# Mutating a nanobody against staphylococcal TRAP

The target is the signal transduction protein TRAP from *Staphylococcus*.

Target sequence: MITINAIMKVNPAQRENYLELVKPLVEGANNEPGSLFYQHFEQTNEPNTFAFIERYEDEAAVEAHNNSAHFQQFFKEVSQYLVEKPEIKVLQDKA

Starting nanobody (both chains are numbered sequentially, without an antibody scheme): QLQLQESGPGLVKPSETLSLTCTVSGGSIISRINYLGWIRQPPGKGLEWIGHIMIGVFPEYEPSLENRVTISVDTSKNQFSLKLSSVTAADTAVYYCARFDLVRREYHRGQGTLVTVSS

This is the structural model for those sequences.
Amino acid sequence: MITINAIMKVNPAQRENYLELVKPLVEGANNEPGSLFYQHFEQTNEPNTFAFIERYEDEAAVEAHNNSAHFQQFFKEVSQYLVEKPEIKVLQDKA
Amino acid sequence: QLQLQESGPGLVKPSETLSLTCTVSGGSIISRINYLGWIRQPPGKGLEWIGHIMIGVFPEYEPSLENRVTISVDTSKNQFSLKLSSVTAADTAVYYCARFDLVRREYHRGQGTLVTVSS
């Protein structure tokens, strides 16, 4: 099992554009067979800082998400809405 | 499995720009779990990290090289590149394209290509 946490710091002027871009990503990700959890959250104390919390069965499931049309579309457009690089943590469950 | 292959000139004149391309096969270069980048090994020295690019758009570079280096991605060709400007003899090295696998926390590198800076 693989867990991915991604922190996204969004330009406030681009908030609506970012959130519209996220909608098809989250929907598509939750339809993936190997996607066990995929949700998008906003930090309560820091508006426009968001987190993706994601869990996958294995590496093949992560690659399937990475190659999906919904992720590729998100990837092509998201950087213009961010104020800095995403913070990404990847954890592999050993137990 | 992603495979990495360097290409580009083996000889570059001082003050010119070193330009290399890495061709990726066996999968997409668009990835959140792989950082794509470049390392080098000068003669008689260890490996030196040059920089990498996260998710195809967020570069990070070795601070001493930051003002001379650009890493870029061409998704249509499944390639990424290195440009290092204003080279000197100190930039002579074997250059490797590399990916950092965030799941395994390991570097995987190409075969390497020697670039000599000489007049």
């Amino acid at each position: 099992m693989i867990t991915i946490n991604a922190i996204m710091k969004v330009n406030p002027a681009q908030r609506e554009n970012y959130l519209e871009l996220v909608k098809p990503l989250v929907e598509g990700a939750n339809n993936e067979p190997g996607s066990l959890f995929y949700q998008h959250f906003e930090q309560t104390n820091e508006p426009n800082t968001f987190a993706f919390i994601e869990r996958y069965e294995d590496e093949a499931a992560v690659e399937a998400h990475n190659n999906s049309a919904h992720f590729q579309q998100f990837f092509k457009e998201v950087s213009q809405y961010l104020v800095e690089k995403p913070e990404i943590k990847v954890l592999q469950d050993k137990a | 499995q992603l495979q990495l292959q360097e290409s580009g000139p083996g000889l570059v004149k001082p003050s010119e720009t070193l330009s290399l391309t890495c061709t990726v096969s066996g999968g997409s270069i668009i990835s959140r779990i792989n950082y794509l980048g470049w390392i080098r090994q000068p003669p008689g020295k260890g490996l030196e990290w040059i920089g990498h690019i996260m998710i195809g758009v967020f570069p990070e570079y070795e601070p001493s090289l930051e003002n001379r280096v650009t890493i870029s991605v061409d998704t249509s060709k499944n390639q990424f590149s290195l440009k290092l400007s204003s080279v000197t003899a100190a930039d002579t090295a074997v250059y490797y394209c590399a990916r950092f696998d965030l799941v395994r926390r390991e570097y995987h590198r190409g075969q390497g290509t020697l670039v000599t800076v000489s007049s």

All structures and binding effects here are computed, not measured.

## CDR2 beside target F75

What does I55→L do to the starting design, our first incumbent? Binder I55, in the CDR2 loop, rests against target F75 and P86.

Result: Predicted binding is essentially unchanged, so the incumbent stays. L55 keeps F75 but loses P86, and contacts with target Q72, S79 and L82 drop away elsewhere. One hydrophobic side chain seems able to stand in for another here.

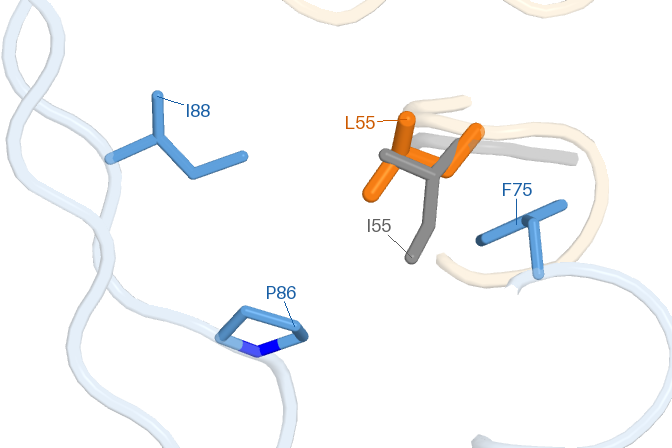
I55→L near target F75, P86 and I88, with the old side chain in gray, the new one in orange and target residues in blue. The close-ups each come from a single predicted structure, whose polar contacts are dashed; the discussion ignores those that don't recur across predictions.

## CDR1 along the target's helices

How does the nanobody respond to I30→E/N34→K? In CDR1, I30 touches target Q72 and F75 and makes a backbone hydrogen bond to N66. Binder N34 has no consistent partner on the target.

Result: The pair is predicted to impair binding and is dropped. The design cannot be placed reliably on the target. A charge beside the F75 ring could be costly, but the lysine may also be responsible.

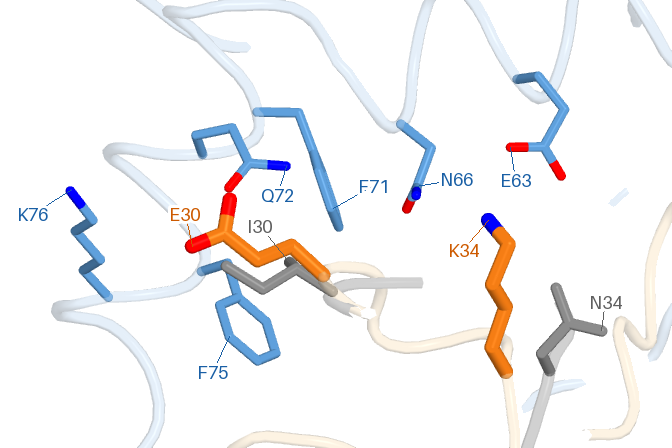
I30→E/N34→K laid onto the incumbent's pose, near target N66, Q72 and F75.

What about I33→W? Binder I33 leans on V62, in a target helix.

Result: Predicted affinity is lower, and I33 stays. No dependable model of the complex emerges, though a plausible reading is that tryptophan's double ring needs more room than this site offers.

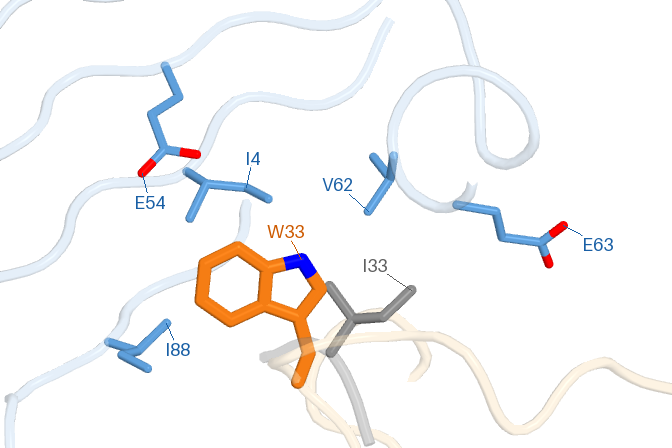
I33→W with target I4, E54, V62 and I88.

## Across the target's strands

What happens with M54→Y/V103→I? Binder M54 lies against target K85, P86 and I88, while V103, in CDR3, meets the target strand residues I2 and Q92.

Result: Predicted binding is improved, and this design becomes the incumbent. Y54 retains only I88, whereas I103 keeps both partners and adds target E59. Binder R32 also reaches target I4, and I33 shifts from target V62 to E59. The larger side chains may cover the strands more fully, but neither mutation can be credited alone.

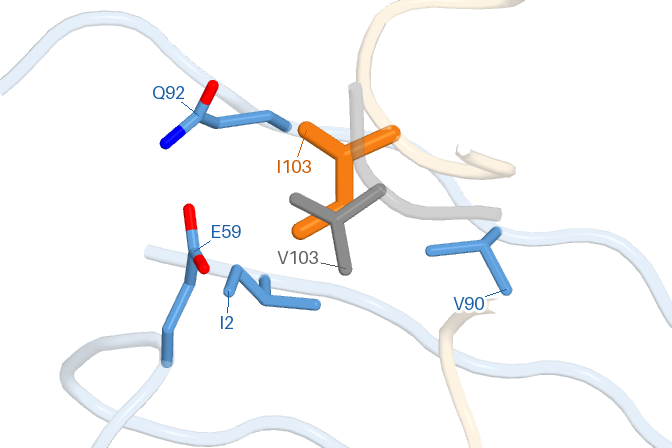
V103→I with target I2, E59, V90 and Q92.

Where does Y54→I/F58→T lead? Binder Y54 touches target I88, and F58 spreads across target S79, L82, K85 and P86.

Result: Predicted binding is sharply reduced, so both aromatic residues stay. The binding geometry is too uncertain to read contacts from. Replacing two broad rings with small branched side chains probably removes much of CDR2's packing surface.

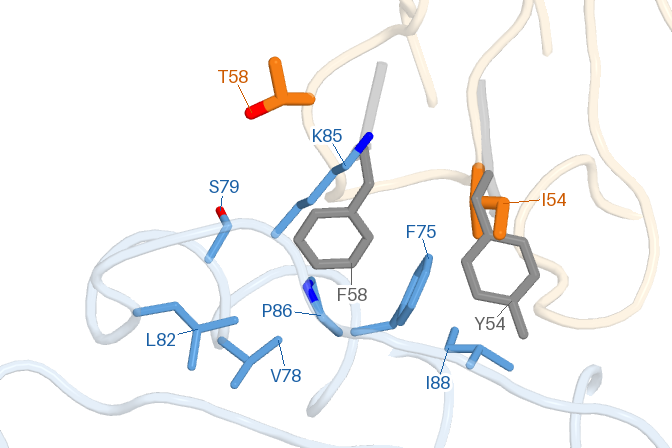
Y54→I/F58→T with target S79, L82, K85, P86 and I88.

How does R32→N/I103→Q fare? Binder R32 forms a salt bridge with target E54 and touches I4, V62, N66 and F71. Binder I103 sits against target I2, E59 and Q92.

Result: Predicted affinity is much lower, and the design is set aside. It has no trustworthy placement on the target. Asparagine may be too small to fill arginine's site, and glutamine may be too polar beside target I2, but their effects cannot be separated.

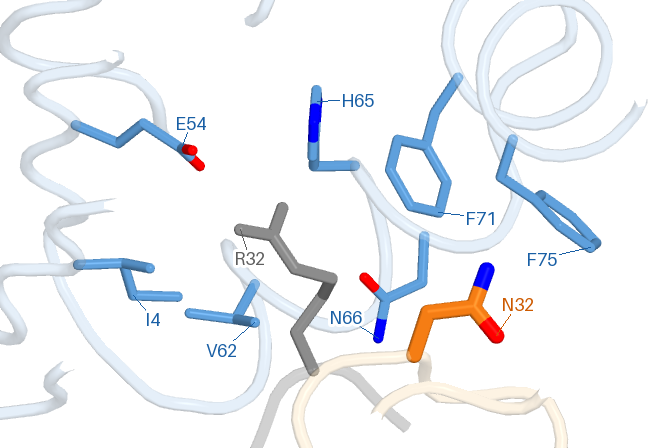
R32→N laid onto the incumbent's pose, among target I4, E54, V62, N66 and F71.

## Around target F71 and F75

What is the effect of I55→V? In the incumbent, binder I55 only grazes target F71 and F75.

Result: The mutation is predicted to improve binding and is carried forward. V55 settles against F75. In CDR1, I30 now touches target F71, while S28 and R32 gain backbone hydrogen bonds to target E63 and N66, respectively. Trimming the side chain may let the neighboring loop sit closer to the helices.

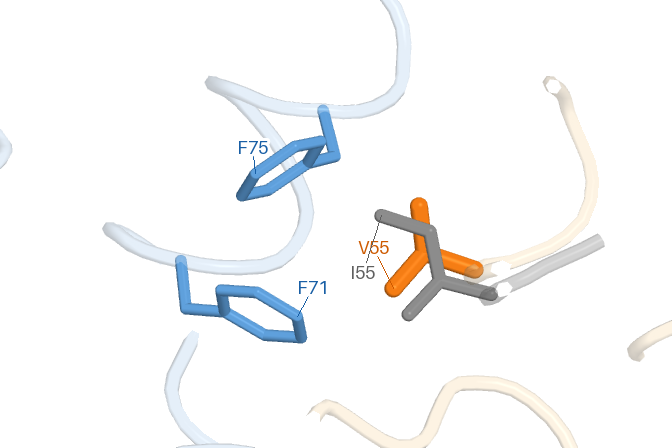
I55→V beside target F71 and F75.

And V55→L/E60→D? Binder V55 contacts target F75, and binder E60 forms a salt bridge with target K85.

Result: Predicted binding is reduced, so the incumbent holds. L55 touches both F71 and F75, and D60 preserves the salt bridge, but the CDR1 contacts that arrived with valine disappear. Leucine may undo that seating, although the shorter acid could also contribute.

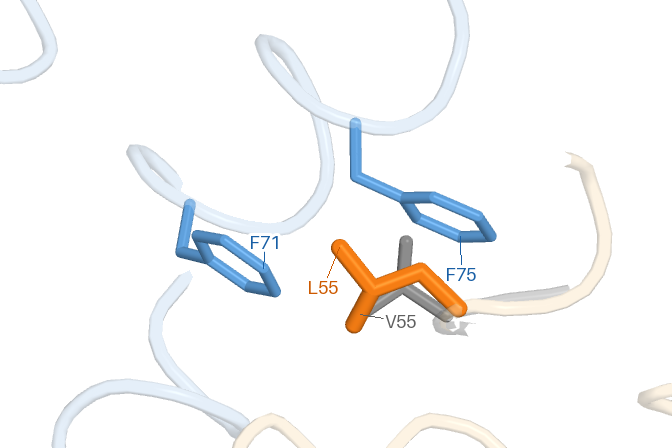
V55→L beside target F71 and F75.

What comes of R32→L/R104→H? Binder R32 lies against target I4, F71 and F75, pairs with E54 and makes a backbone hydrogen bond to N66. Binder R104 forms a salt bridge with target E59.

Result: This design has lower predicted affinity and is not kept. L32 retains only F71, and H104 makes a hydrogen bond to E59 in place of the salt bridge. Losing both charge pairs and some packing likely outweighs gains such as a hydrogen bond from binder S31 to target N66.

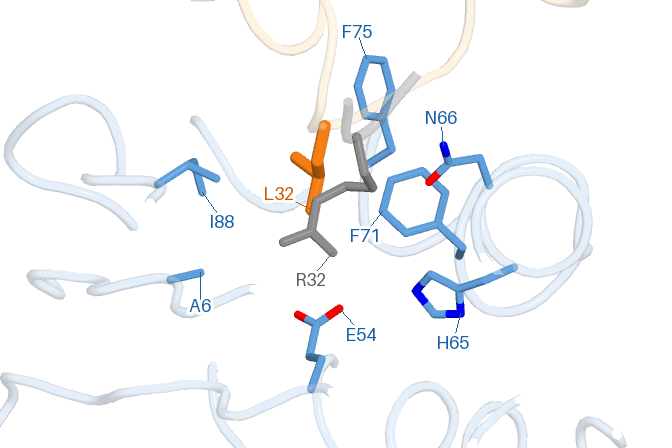
R32→L with target E54, N66, F71 and F75.

## The edge of CDR1 at target E63

What does S28→Y/L102→I change? Binder S28 makes a backbone hydrogen bond to target E63, and binder L102 rests on target V90.

Result: Together they are predicted to impair binding, and neither is retained. Y28 touches target N66 and N67 and hydrogen bonds to Q72, while I102 still meets V90. However, the E63 bond is gone and binder I30 leaves target F71. Tyrosine may gain its contacts by displacing the loop, though the altered branching at 102 could matter too.

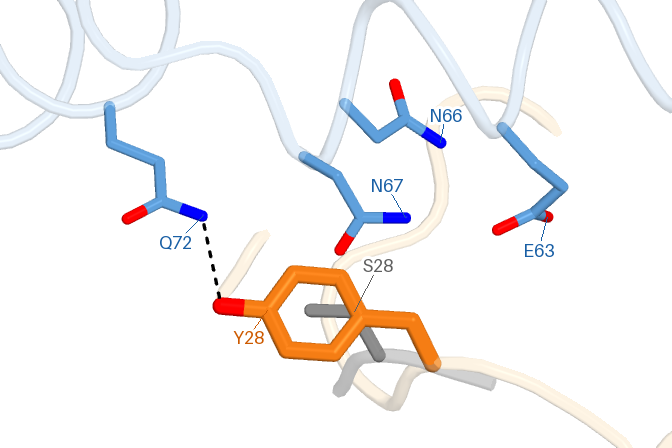
S28→Y with target E63, N66, N67 and Q72.

How about S28→R/Y54→L? Binder S28 again starts with its backbone bond to target E63, and Y54 with its contact to target I88.

Result: Predicted binding is greatly reduced, leaving the incumbent in place. R28 merely brushes target N67 and forms no salt bridge with E63. L54 touches target F75 and I88, while binder I30 loses F71. A disturbed CDR1 or the missing aromatic ring could be responsible, but the contacts do not fully explain so large a drop.

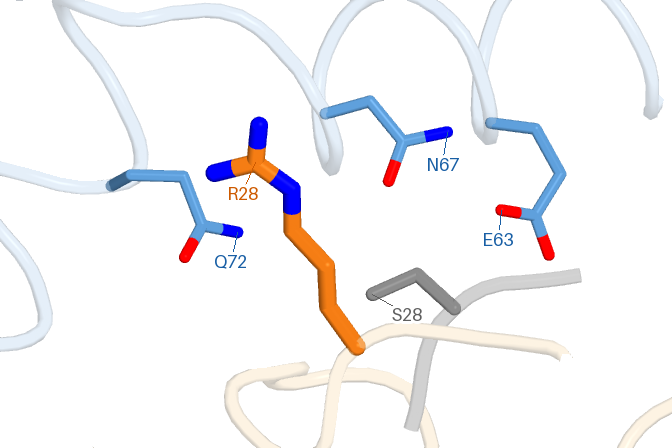
S28→R with target E63, N67 and Q72.

## From target N66 to F75

What follows from R32→H/V55→M? Binder R32 has its salt bridge to target E54, its backbone bond to N66 and contacts with I4, F71 and F75. Binder V55 also touches F75.

Result: Predicted affinity is about the same, and the incumbent stays. H32 keeps the packing and backbone bond, loses the salt bridge and adds a side-chain hydrogen bond to N66. M55 reaches target F75 and P86, and binder Y35 hydrogen bonds to target K85. Gains and losses appear to balance.

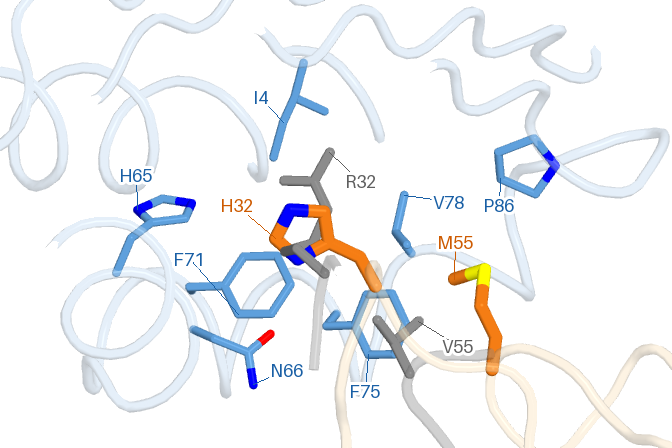
R32→H/V55→M with target I4, N66, F71, F75 and P86.

How does I30→T/V57→G compare? Binder I30 leans on target F71, while V57 makes only glancing contact with F75.

Result: The pair is predicted to impair binding severely and is discarded. T30 hydrogen bonds to target Q72 instead of touching F71, and G57 has no lasting contact. Binder S28 and R32 lose their backbone bonds to the target. Threonine may be a poor cover for the aromatic patch, and glycine may make CDR2 too flexible.

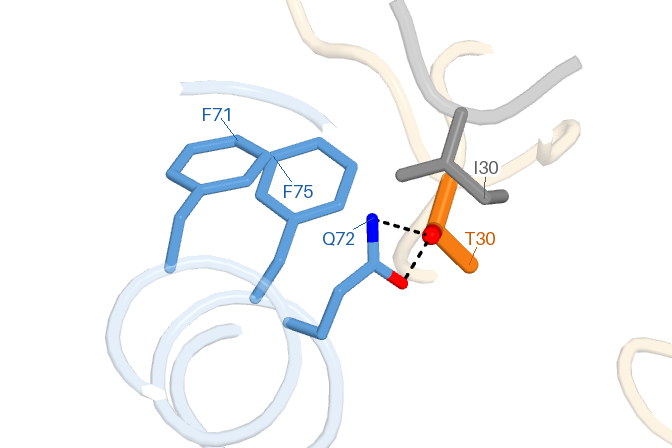
I30→T with target F71, Q72 and F75.

## The acidic residues E59 and E63

What do the two lysines of G27→K/I103→K do? Binder G27 scarcely reaches target E63, and I103 contacts target I2, E59 and Q92.

Result: Predicted affinity is far lower, so neither lysine is kept. Both form salt bridges, K27 with E63 and K103 with E59, yet CDR1 loses its backbone bonds to E63 and N66 and binder I30 leaves F71. The new charge pairs may not repay the cost of stripping water from them, or the loop may need glycine's flexibility.

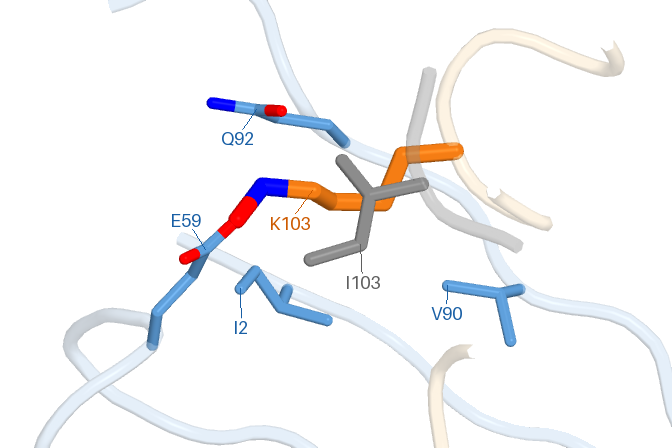
I103→K with target I2, E59, V90 and Q92.

## CDR1 between helix and strand

What does R32→H do by itself? Binder R32 still touches target I4, F71 and F75, with a salt bridge to E54 and a backbone bond to N66.

Result: Predicted binding is effectively unchanged, and R32 stays in the incumbent. H32 contacts I4, N66 and F71 and hydrogen bonds to N66 through both backbone and side chain. The E54 salt bridge therefore seems dispensable when the replacement can both pack and hydrogen bond.

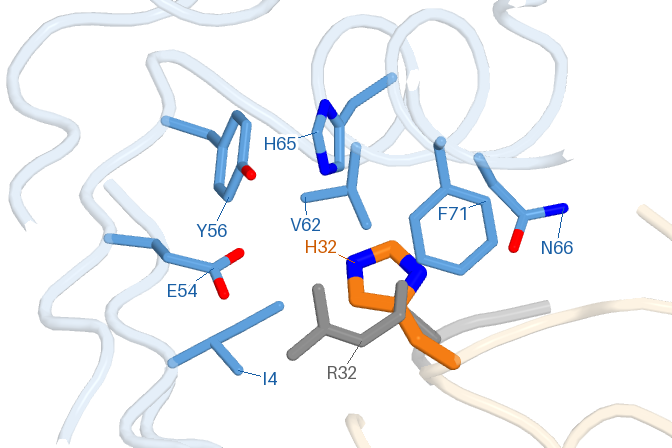
R32→H with target I4, E54, N66 and F71.

What happens with I33→V? Binder I33 currently rests against target V62.

Result: Predicted affinity is higher, making this the new incumbent. V33 keeps V62 and adds target V90, although binder I103 loses target I2. Taken with the tryptophan design, this suggests a tight space that suits a compact hydrophobic side chain.

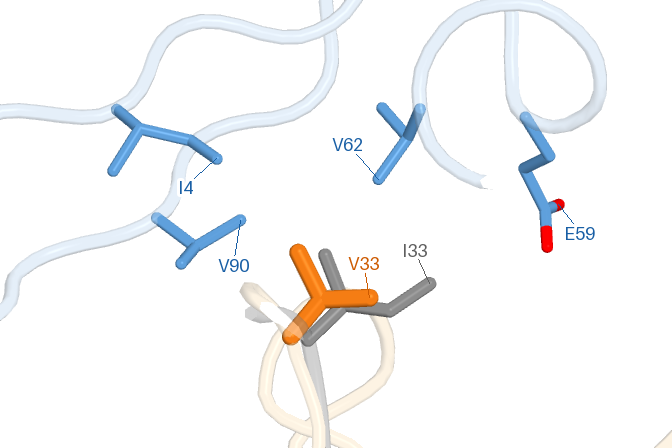
I33→V with target I4, E59, V62 and V90.

How does R32→H/V55→M behave with V33 present? Binder R32 contacts target I4, F71 and F75 and bonds to E54 and N66, while V55 now touches both F71 and F75.

Result: The pair is predicted to improve binding, and both mutations are kept. H32 nestles against target I4, F71 and I88 and hydrogen bonds to E54 and N66. M55 and binder I30 meet F75, while binder Y35 and Y54 engage target K85. The same pair made little difference alongside I33, so the smaller valine may let histidine settle differently. Methionine's share of the gain is unresolved.

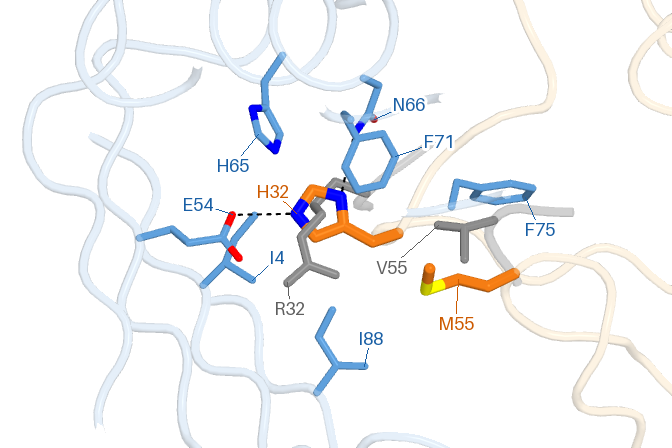
R32→H/V55→M with target I4, E54, N66, F71, F75 and I88.

## The whole interface

The best design carries R32→H/I33→V/M54→Y/I55→M/V103→I. Its predicted binding is greatly improved over the start, and its interface is modelled with confidence.

Final sequence: QLQLQESGPGLVKPSETLSLTCTVSGGSIISHVNYLGWIRQPPGKGLEWIGHIYMGVFPEYEPSLENRVTISVDTSKNQFSLKLSSVTAADTAVYYCARFDLIRREYHRGQGTLVTVSS

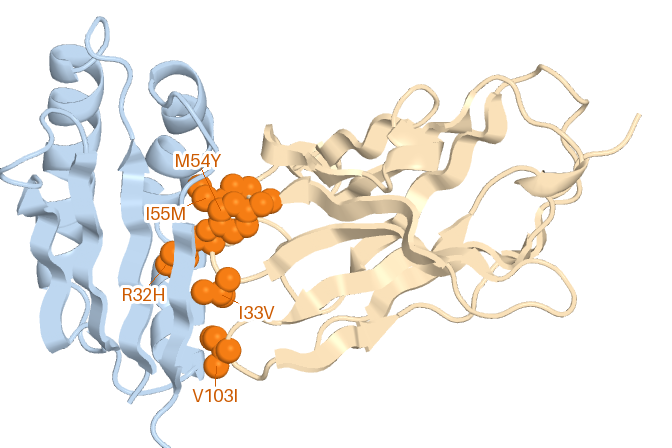
The final complex, with the target in pale blue, the binder in pale orange and side chains that differ from the start as orange spheres.

For CDR1, the predictions favor a close fit between TRAP's helices and strands. That means a hydrophobic I30 over target F71 and F75, a compact V33 against target I4 and V62, and a residue at 32 that can both pack and make polar bonds to target E54 or N66. Arginine and histidine both serve, with histidine faring best alongside V33 and M55.

In CDR2, they favor aromatic residues at 54 and 58 around target K85 and P86, plus a hydrophobic residue at 55 against F75, whose best size seems to depend on its neighbors. In CDR3, the preferred designs keep hydrophobic L102 and I103 near target V90, with R104 paired to target E59. Several of these preferences rest on paired mutations and are less certain individually.

The predictions argue against bulk at binder position 33 and, more tentatively, against large residues at 27 and 28, polar or charged residues at 30 and 103, and removal of the CDR2 rings. Added hydrogen bonds and salt bridges do not guarantee higher predicted affinity, especially when they come with a loss of CDR1's existing contacts.